# A nanobody against a response regulator receiver domain

The target, a response regulator receiver domain protein from Planctomycetota: MTKTLLDCGNCGPDFNSIRQMVKTNFGASVIQSHGTEDTLQILREKKIDLVTVNRKLDRDYTDGMEVIRAIKADPEVGSVPVMLVTNYEEHQEAAIKEGCVRGFGKLSVSDDSTRQLLEPFLANNQGQTDRQRKTQSNPQS

The starting binder, a 113-residue nanobody: QVQLQESGGGLVQAGGSLRLSCAASGNKFLLNYMGWYRQAPGKEREFVAAIARGGSTNYADSVKGRFTISRDNAKNTVYLQMNSLKPEDTAVYYCASLNTLYWGQGTQVTVSS

Folding the sequences together gives this model.
């Protein structure tokens, strides 16, 4: 079953980088949002397996932690896993205290460590099968 | 900040079953998302299963249908029921907090054919 990522608050190029990365690694779909109101609406209407929230939202430059707090305070959707997108450790620690899982930064989107962070939430049969075929087939560099 | 202790590993014949346990302690926000990883000799650690405090689960393709992750939030304990075990399931199994990426010392599972 295809997993869906909701990516909140990233500009077009960063959104596209995240979308391509999760499609390549997991075959996952990505939906975009830009702030608290549209994020909560999407979470109520669609099955979302993971939310990523940019630290500084792309449209109004407000703090993505406000979106995170709103998600976690909502009894209907607050159980969804959420990651903060930031390169700064102190921001990740603050997000974890608000109930997030550890996220990643834009500088590390293509790193294998980022893939490993996402795997518990986005792995599925299609992605697992494709990765096993690559790993077990002819050696590739 | 997080303490994780795995137990329940051992030697089992192919087709058999084992139940792993992970006793966890720490701040509740650091235990919201728990999981199991495994590492066979000479291989990378790989994801096995994850569970949220609310009960939502996810599994690696290689174990789906055979393994079941569960949790008892009152006891802060996570379980992995492993059925229909195969020799390729042989590994050290690690309980992990996905919030922090900490894991325990692991428990050995050996499946003989």
């Amino acid at each position: 079953m295809t997993k869906t990522l909701l990516d909140c608050g990233n500009c077009g190029p960063d959104f596209n980088s995240i979308r391509q990365m999760v499609k390549t690694n997991f075959g996952a779909s990505v939906i975009q949002s830009h702030g608290t109101e549209d994020t909560l609406q999407i979470l109520r209407e669609k099955k979302i397996d993971l939310v990523t929230v940019n630290r500084k939202l792309d449209r109004d430059y407000t703090d993505g932690m406000e979106v995170i707090r709103a998600i976690k305070a909502d009894p209907e959707v607050g159980s969804v896993p959420v990651m903060l997108v930031t390169n700064y450790e102190e921001h990740q620690e603050a997000a974890i205290k608000e109930g997030c899982v550890r996220g990643f930064g834009k500088l590390s989107v293509s790193d294998d460590s980022t893939r490993q962070l996402l795997e518990p939430f986005l792995a599925n049969n299609q992605g697992q099968t494709d990765r096993q075929r690559k790993t077990q087939s002819n050696p590739q560099s | 900040q997080v303490q994780l202790q795995e137990s329940g590993g051992g030697l089992v014949q192919a087709g058999g079953s084992l139940r792993l346990s992970c006793a966890a302690s720490g701040n509740k926000f650091l235990l919201n998302y728990m999981g199991w990883y495994r590492q066979a000799p000479g291989k990378e650690r790989e994801f096995v299963a994850a569970i949220a405090r609310g009960g939502s689960t996810n599994y690696a393709d290689s174990v789906k249908g055979r393994f079941t992750i569960s949790r008892d939030n009152a006891k802060n304990t996570v379980y992995l029921q492993m059925n229909s075990l195969k020799p390729e399931d042989t590994a050290v199994y690690y309980c992990a907090s996905l919030n922090t990426l900490y894991w325990g010392q692991g428990t050995q599972v050996t499946v003989s054919s």

The site spanned target residues S79 to P81, I96 to R102, and the helical turns around P120 and F121 with the loop beyond. Numbering is sequential along each chain and follows no antibody scheme. All structures were computed, so every effect on binding is a prediction rather than a measurement.

## CDR3 and CDR1 across the site

Round 1 changed L to Y at position 98, in CDR3. By the model's reckoning, the variant was a weaker binder than the starting design. Leucine had rested against target P120 and F121, while the tyrosine variant could not be placed reliably. Its ring may have been too bulky.

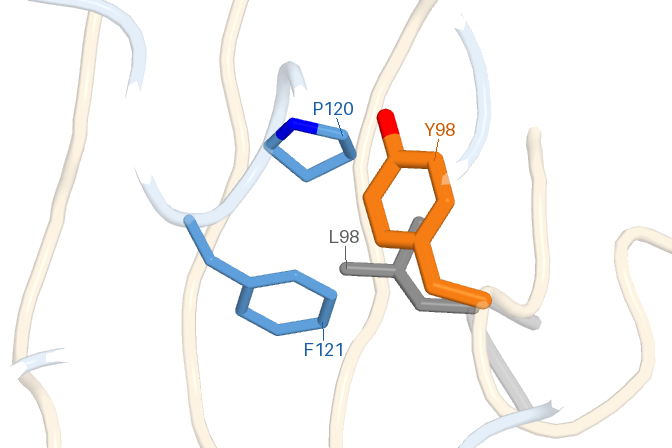
L to Y at position 98 beside target P120 and F121, with the old side chain gray, the new one orange and target residues blue. In every panel, a dashed line is a polar contact in that particular model; a bond that most other predictions lack is treated as absent in the text.

Round 2 substituted Y to M at position 33, in CDR1. The modelled interface was plausibly less stable. Tyrosine had hydrogen-bonded to the backbone of target S79 and V80 and lain against P81, V101 and F121. The variant's placement was uncertain, but methionine offers neither hydroxyl nor ring.

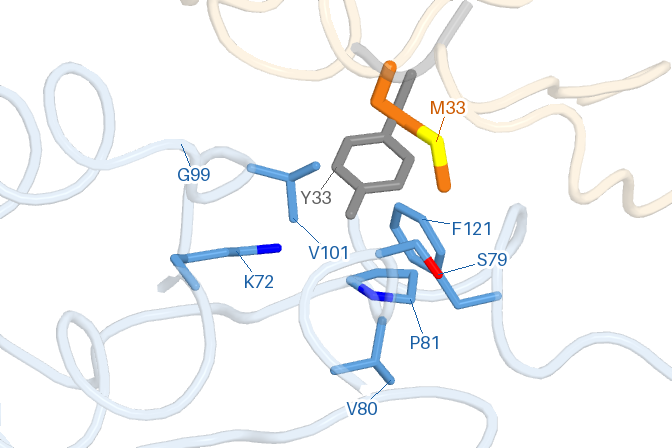
Y to M at position 33, near target S79, V80, P81, V101 and F121.

Round 3 tried L to E at position 98, which made for a far worse predicted binder. No dependable complex emerged. Burying a carboxylate against nonpolar target P120 and F121 was probably costly.

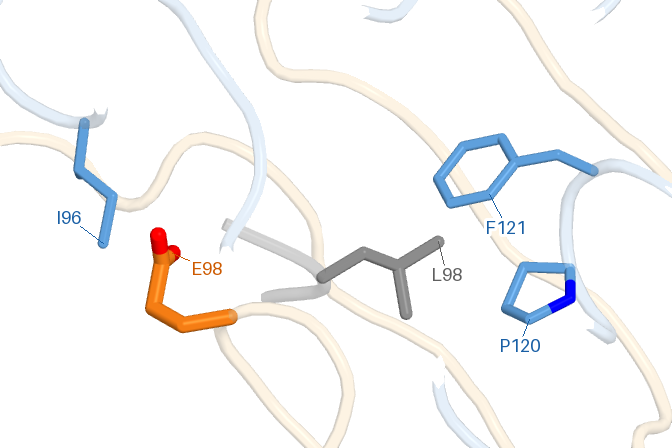
L to E at position 98, with target I96, P120 and F121.

With F to L at position 29 introduced in round 4, predicted affinity rose sharply. In CDR1, phenylalanine had only grazed target G99; leucine grazed both K97 and G99. Elsewhere, binder N58 settled against target P120. These small changes did not explain so large a gain. The variant became the best design so far.

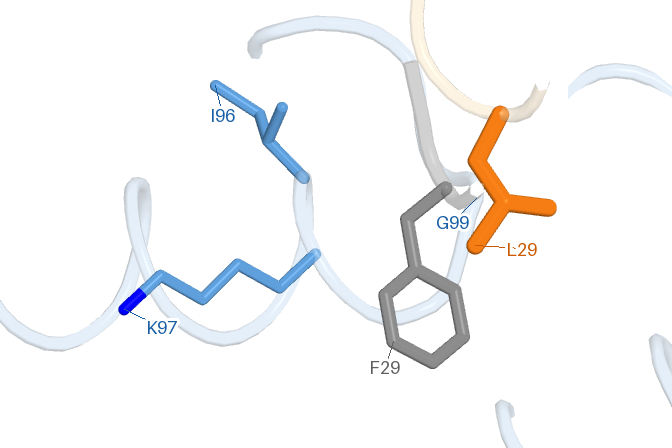
F to L at position 29, with target I96, K97 and G99.

Following N to Y at position 99 in round 5, computed binding was greatly reduced. This CDR3 asparagine had touched target V101, hydrogen-bonded to the backbone of target C100, and paired its own backbone with that of target R102. The variant had no trustworthy placement, perhaps because a large ring obstructed that close approach.

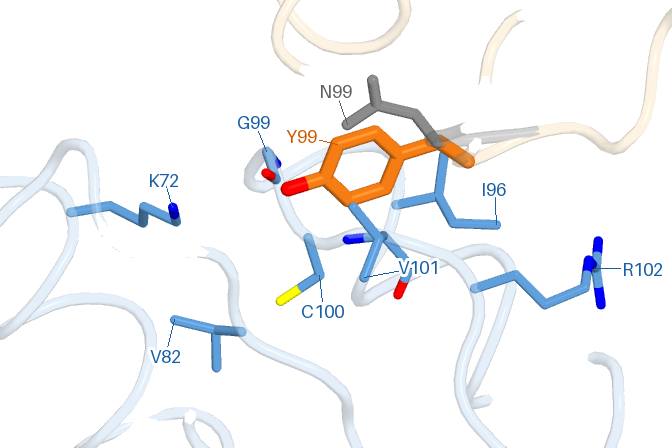
N to Y at position 99, overlaid on the earlier pose near target C100, V101 and R102.

## CDR2 near target P120 and CDR3 near target R102

Round 6 combined N to Q at position 58 with L to V at position 101. The model suggested that the pair severely hindered recognition of the target. Binder N58, in CDR2, had leaned on target P120 and hydrogen-bonded to its backbone; binder L101, in CDR3, had met target R102 and L117. The new arrangement was uncertain, and neither substitution could be blamed alone.

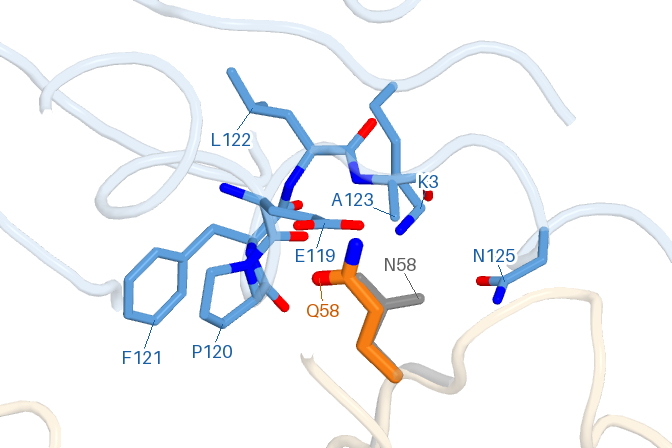
N to Q at position 58, overlaid on the earlier pose near target P120, A123 and N125.

Round 7 changed Y to W at position 59, and the model judged the variant a stronger binder than the best design so far. Tyrosine had scarcely reached target A123, whereas tryptophan lay against target N125. The larger ring likely gave CDR2 more surface against this loop. W59 was carried forward.

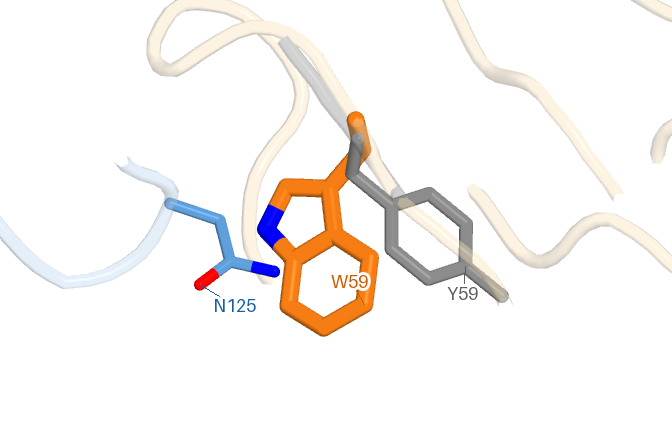
Y to W at position 59, beside target N125.

After N to L at position 99 in round 8, the modelled interface was plausibly far less stable. Leucine contacted target G99, C100 and V101, but the hydrogen bonds to C100 and R102 disappeared, and binder L101 lost its packing against target R102. New contacts from binder D61 and K64 to target N125 did not compensate. Backbone hydrogen bonding apparently mattered more here than added nonpolar surface.

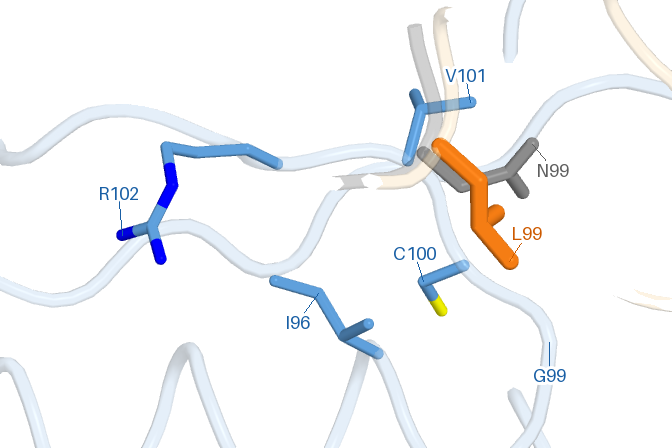
N to L at position 99, with target G99, C100, V101 and R102.

Round 9 paired Y to K at position 33 with N to L at position 58, making for a far worse predicted binder. Binder N58 had by then been hydrogen-bonding to target N125 and the backbone of P120 and A123, which leucine's side chain cannot do. Lysine removed the ring that had met target P81, V101 and F121. No reliable structure resulted, and either loss could have contributed.

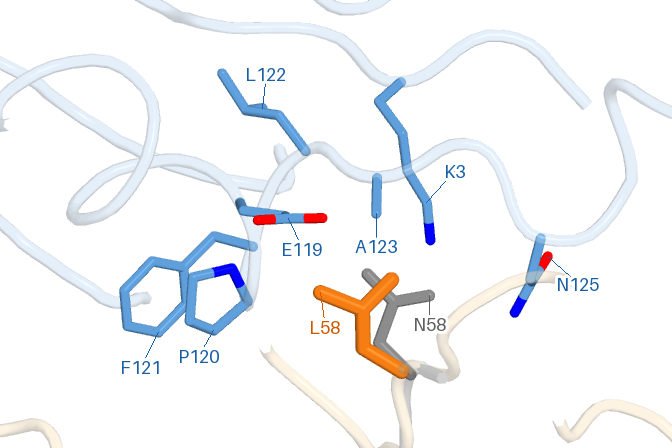
N to L at position 58, overlaid on the earlier pose near target P120, A123 and N125.

With T to R at position 57 and L to V at position 101 introduced in round 10, predicted affinity fell. Threonine had brushed target N125, while arginine found no lasting partner. Valine only just reached target R102 and L117, where leucine had packed. The shorter side chain was a plausible cause, though it was not tested alone.

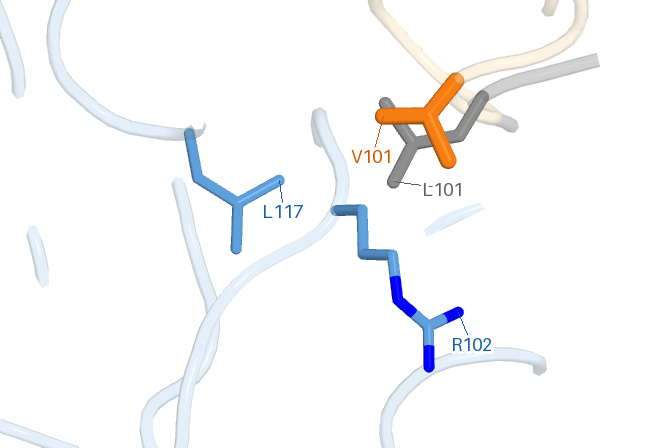
L to V at position 101, with target R102 and L117.

## Around target I96, R102 and P120

Following L to E at position 30 and A to T at position 50 in round 11, computed binding was essentially unaltered. Glutamate loosened leucine's contact with target I96, threonine sat against target P120 as alanine had, and binder L98 gained a backbone hydrogen bond with target R102. The effects may have been small or may have cancelled. Neither substitution was kept.

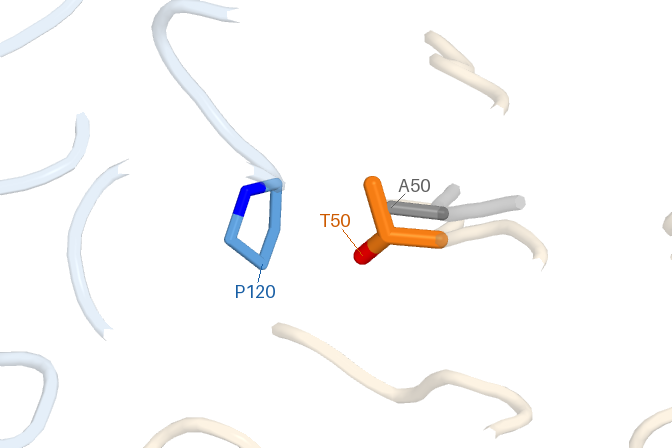
A to T at position 50, beside target P120.

Round 12 tried L to D at position 101, which the model suggested greatly hindered recognition. Aspartate stayed against target R102 and formed a salt bridge with it, but the contact with target L117 vanished, as did the backbone bond between binder N99 and target R102. The charge pair seemingly could not repay those losses.

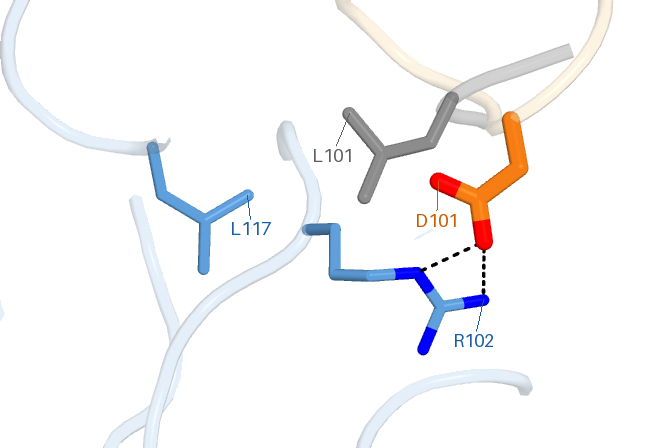
L to D at position 101, with target R102 and L117.

Round 13 changed N to K at position 58. By the model's reckoning, this was a much weaker binder than the best design so far. Its orientation was unresolved, but the long, charged lysine probably could not reproduce asparagine's hydrogen bonds to target P120, A123 and N125.

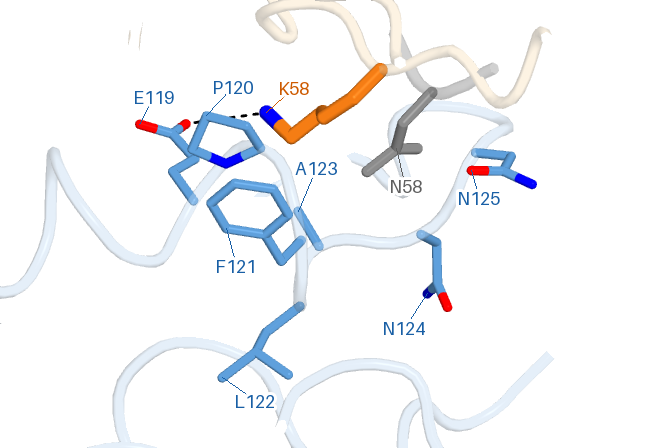
N to K at position 58, overlaid on the earlier pose near target P120, A123 and N125.

Round 14 combined S to D at position 56 with N to T at position 99. The modelled interface was plausibly more stable. Neither residue at position 56 made a persistent target contact. Threonine gave up the bond to target C100, kept the backbone pairing with R102 and packed against I96. Binder L29 and F47 gained packing with target K97 and A123, respectively, while binder L98 and L101 lost theirs with target F121 and R102. Threonine's contribution was not isolated, and both substitutions were carried forward.

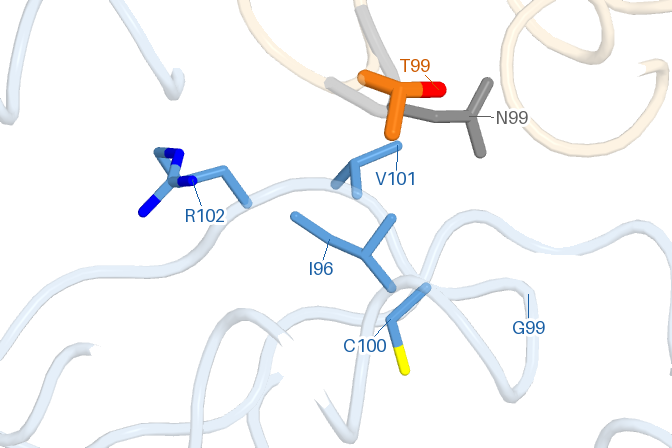
N to T at position 99, with target I96, C100 and R102.

Round 15 tried N to G at position 58, which made for a far worse predicted binder. Glycine merely skimmed target K3 and P120, and the hydrogen bonds to P120, A123 and N125 were gone. The binder shifted: its L98 regained target F121, but its L29 and W59 lost their packing against target K97 and N125. Asparagine had apparently helped set the whole orientation.

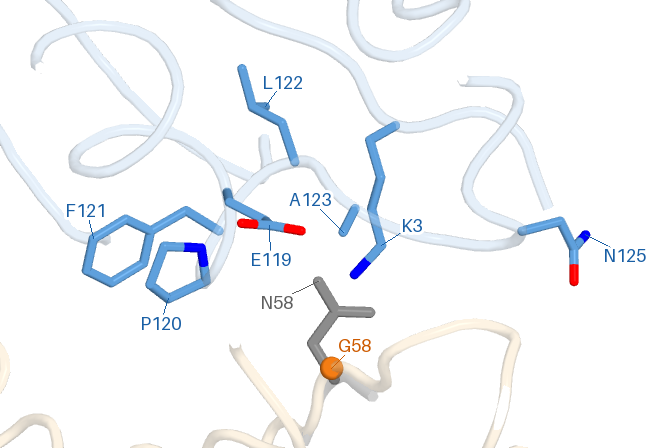
N to G at position 58, with target K3, P120, A123 and N125.

## The interface as a whole

The best design overall came from round 14 and was predicted to bind far better than the start. It carried F to L at position 29, S to D at 56, Y to W at 59 and N to T at 99.

Its sequence: QVQLQESGGGLVQAGGSLRLSCAASGNKLLLNYMGWYRQAPGKEREFVAAIARGGDTNWADSVKGRFTISRDNAKNTVYLQMNSLKPEDTAVYYCASLTTLYWGQGTQVTVSS

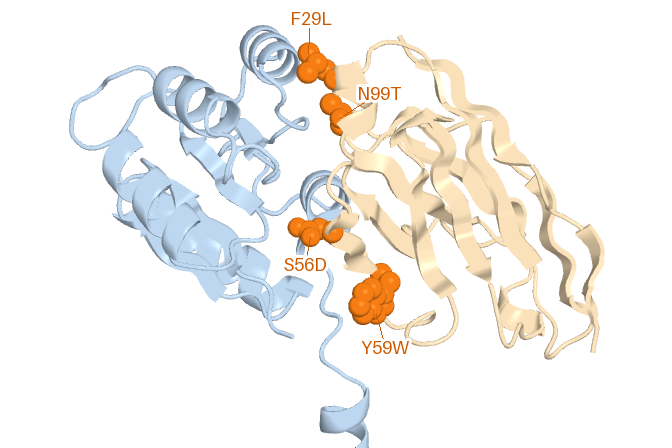
The final complex, with the target pale blue, the binder pale orange and side chains that differ from the start as orange spheres.

The predictions favored a binder that hydrogen-bonded to the target's exposed backbone at three places: tyrosine at 33 for target S79, asparagine at 58 for target P120 and A123, and a small polar residue at 99, threonine or asparagine, whose backbone paired with target R102. Around these, they favored leucine at 98 against target P120, leucine at 101 against target L117, leucine at 29 near target K97 and tryptophan at 59 against target N125. Binder F47 and A50 also covered target P120.

The predictions argued against replacing binder Y33 or N58, placing tyrosine at 98, placing leucine or tyrosine at 99, or putting an acidic side chain at 98 or 101, even where it could form a salt bridge.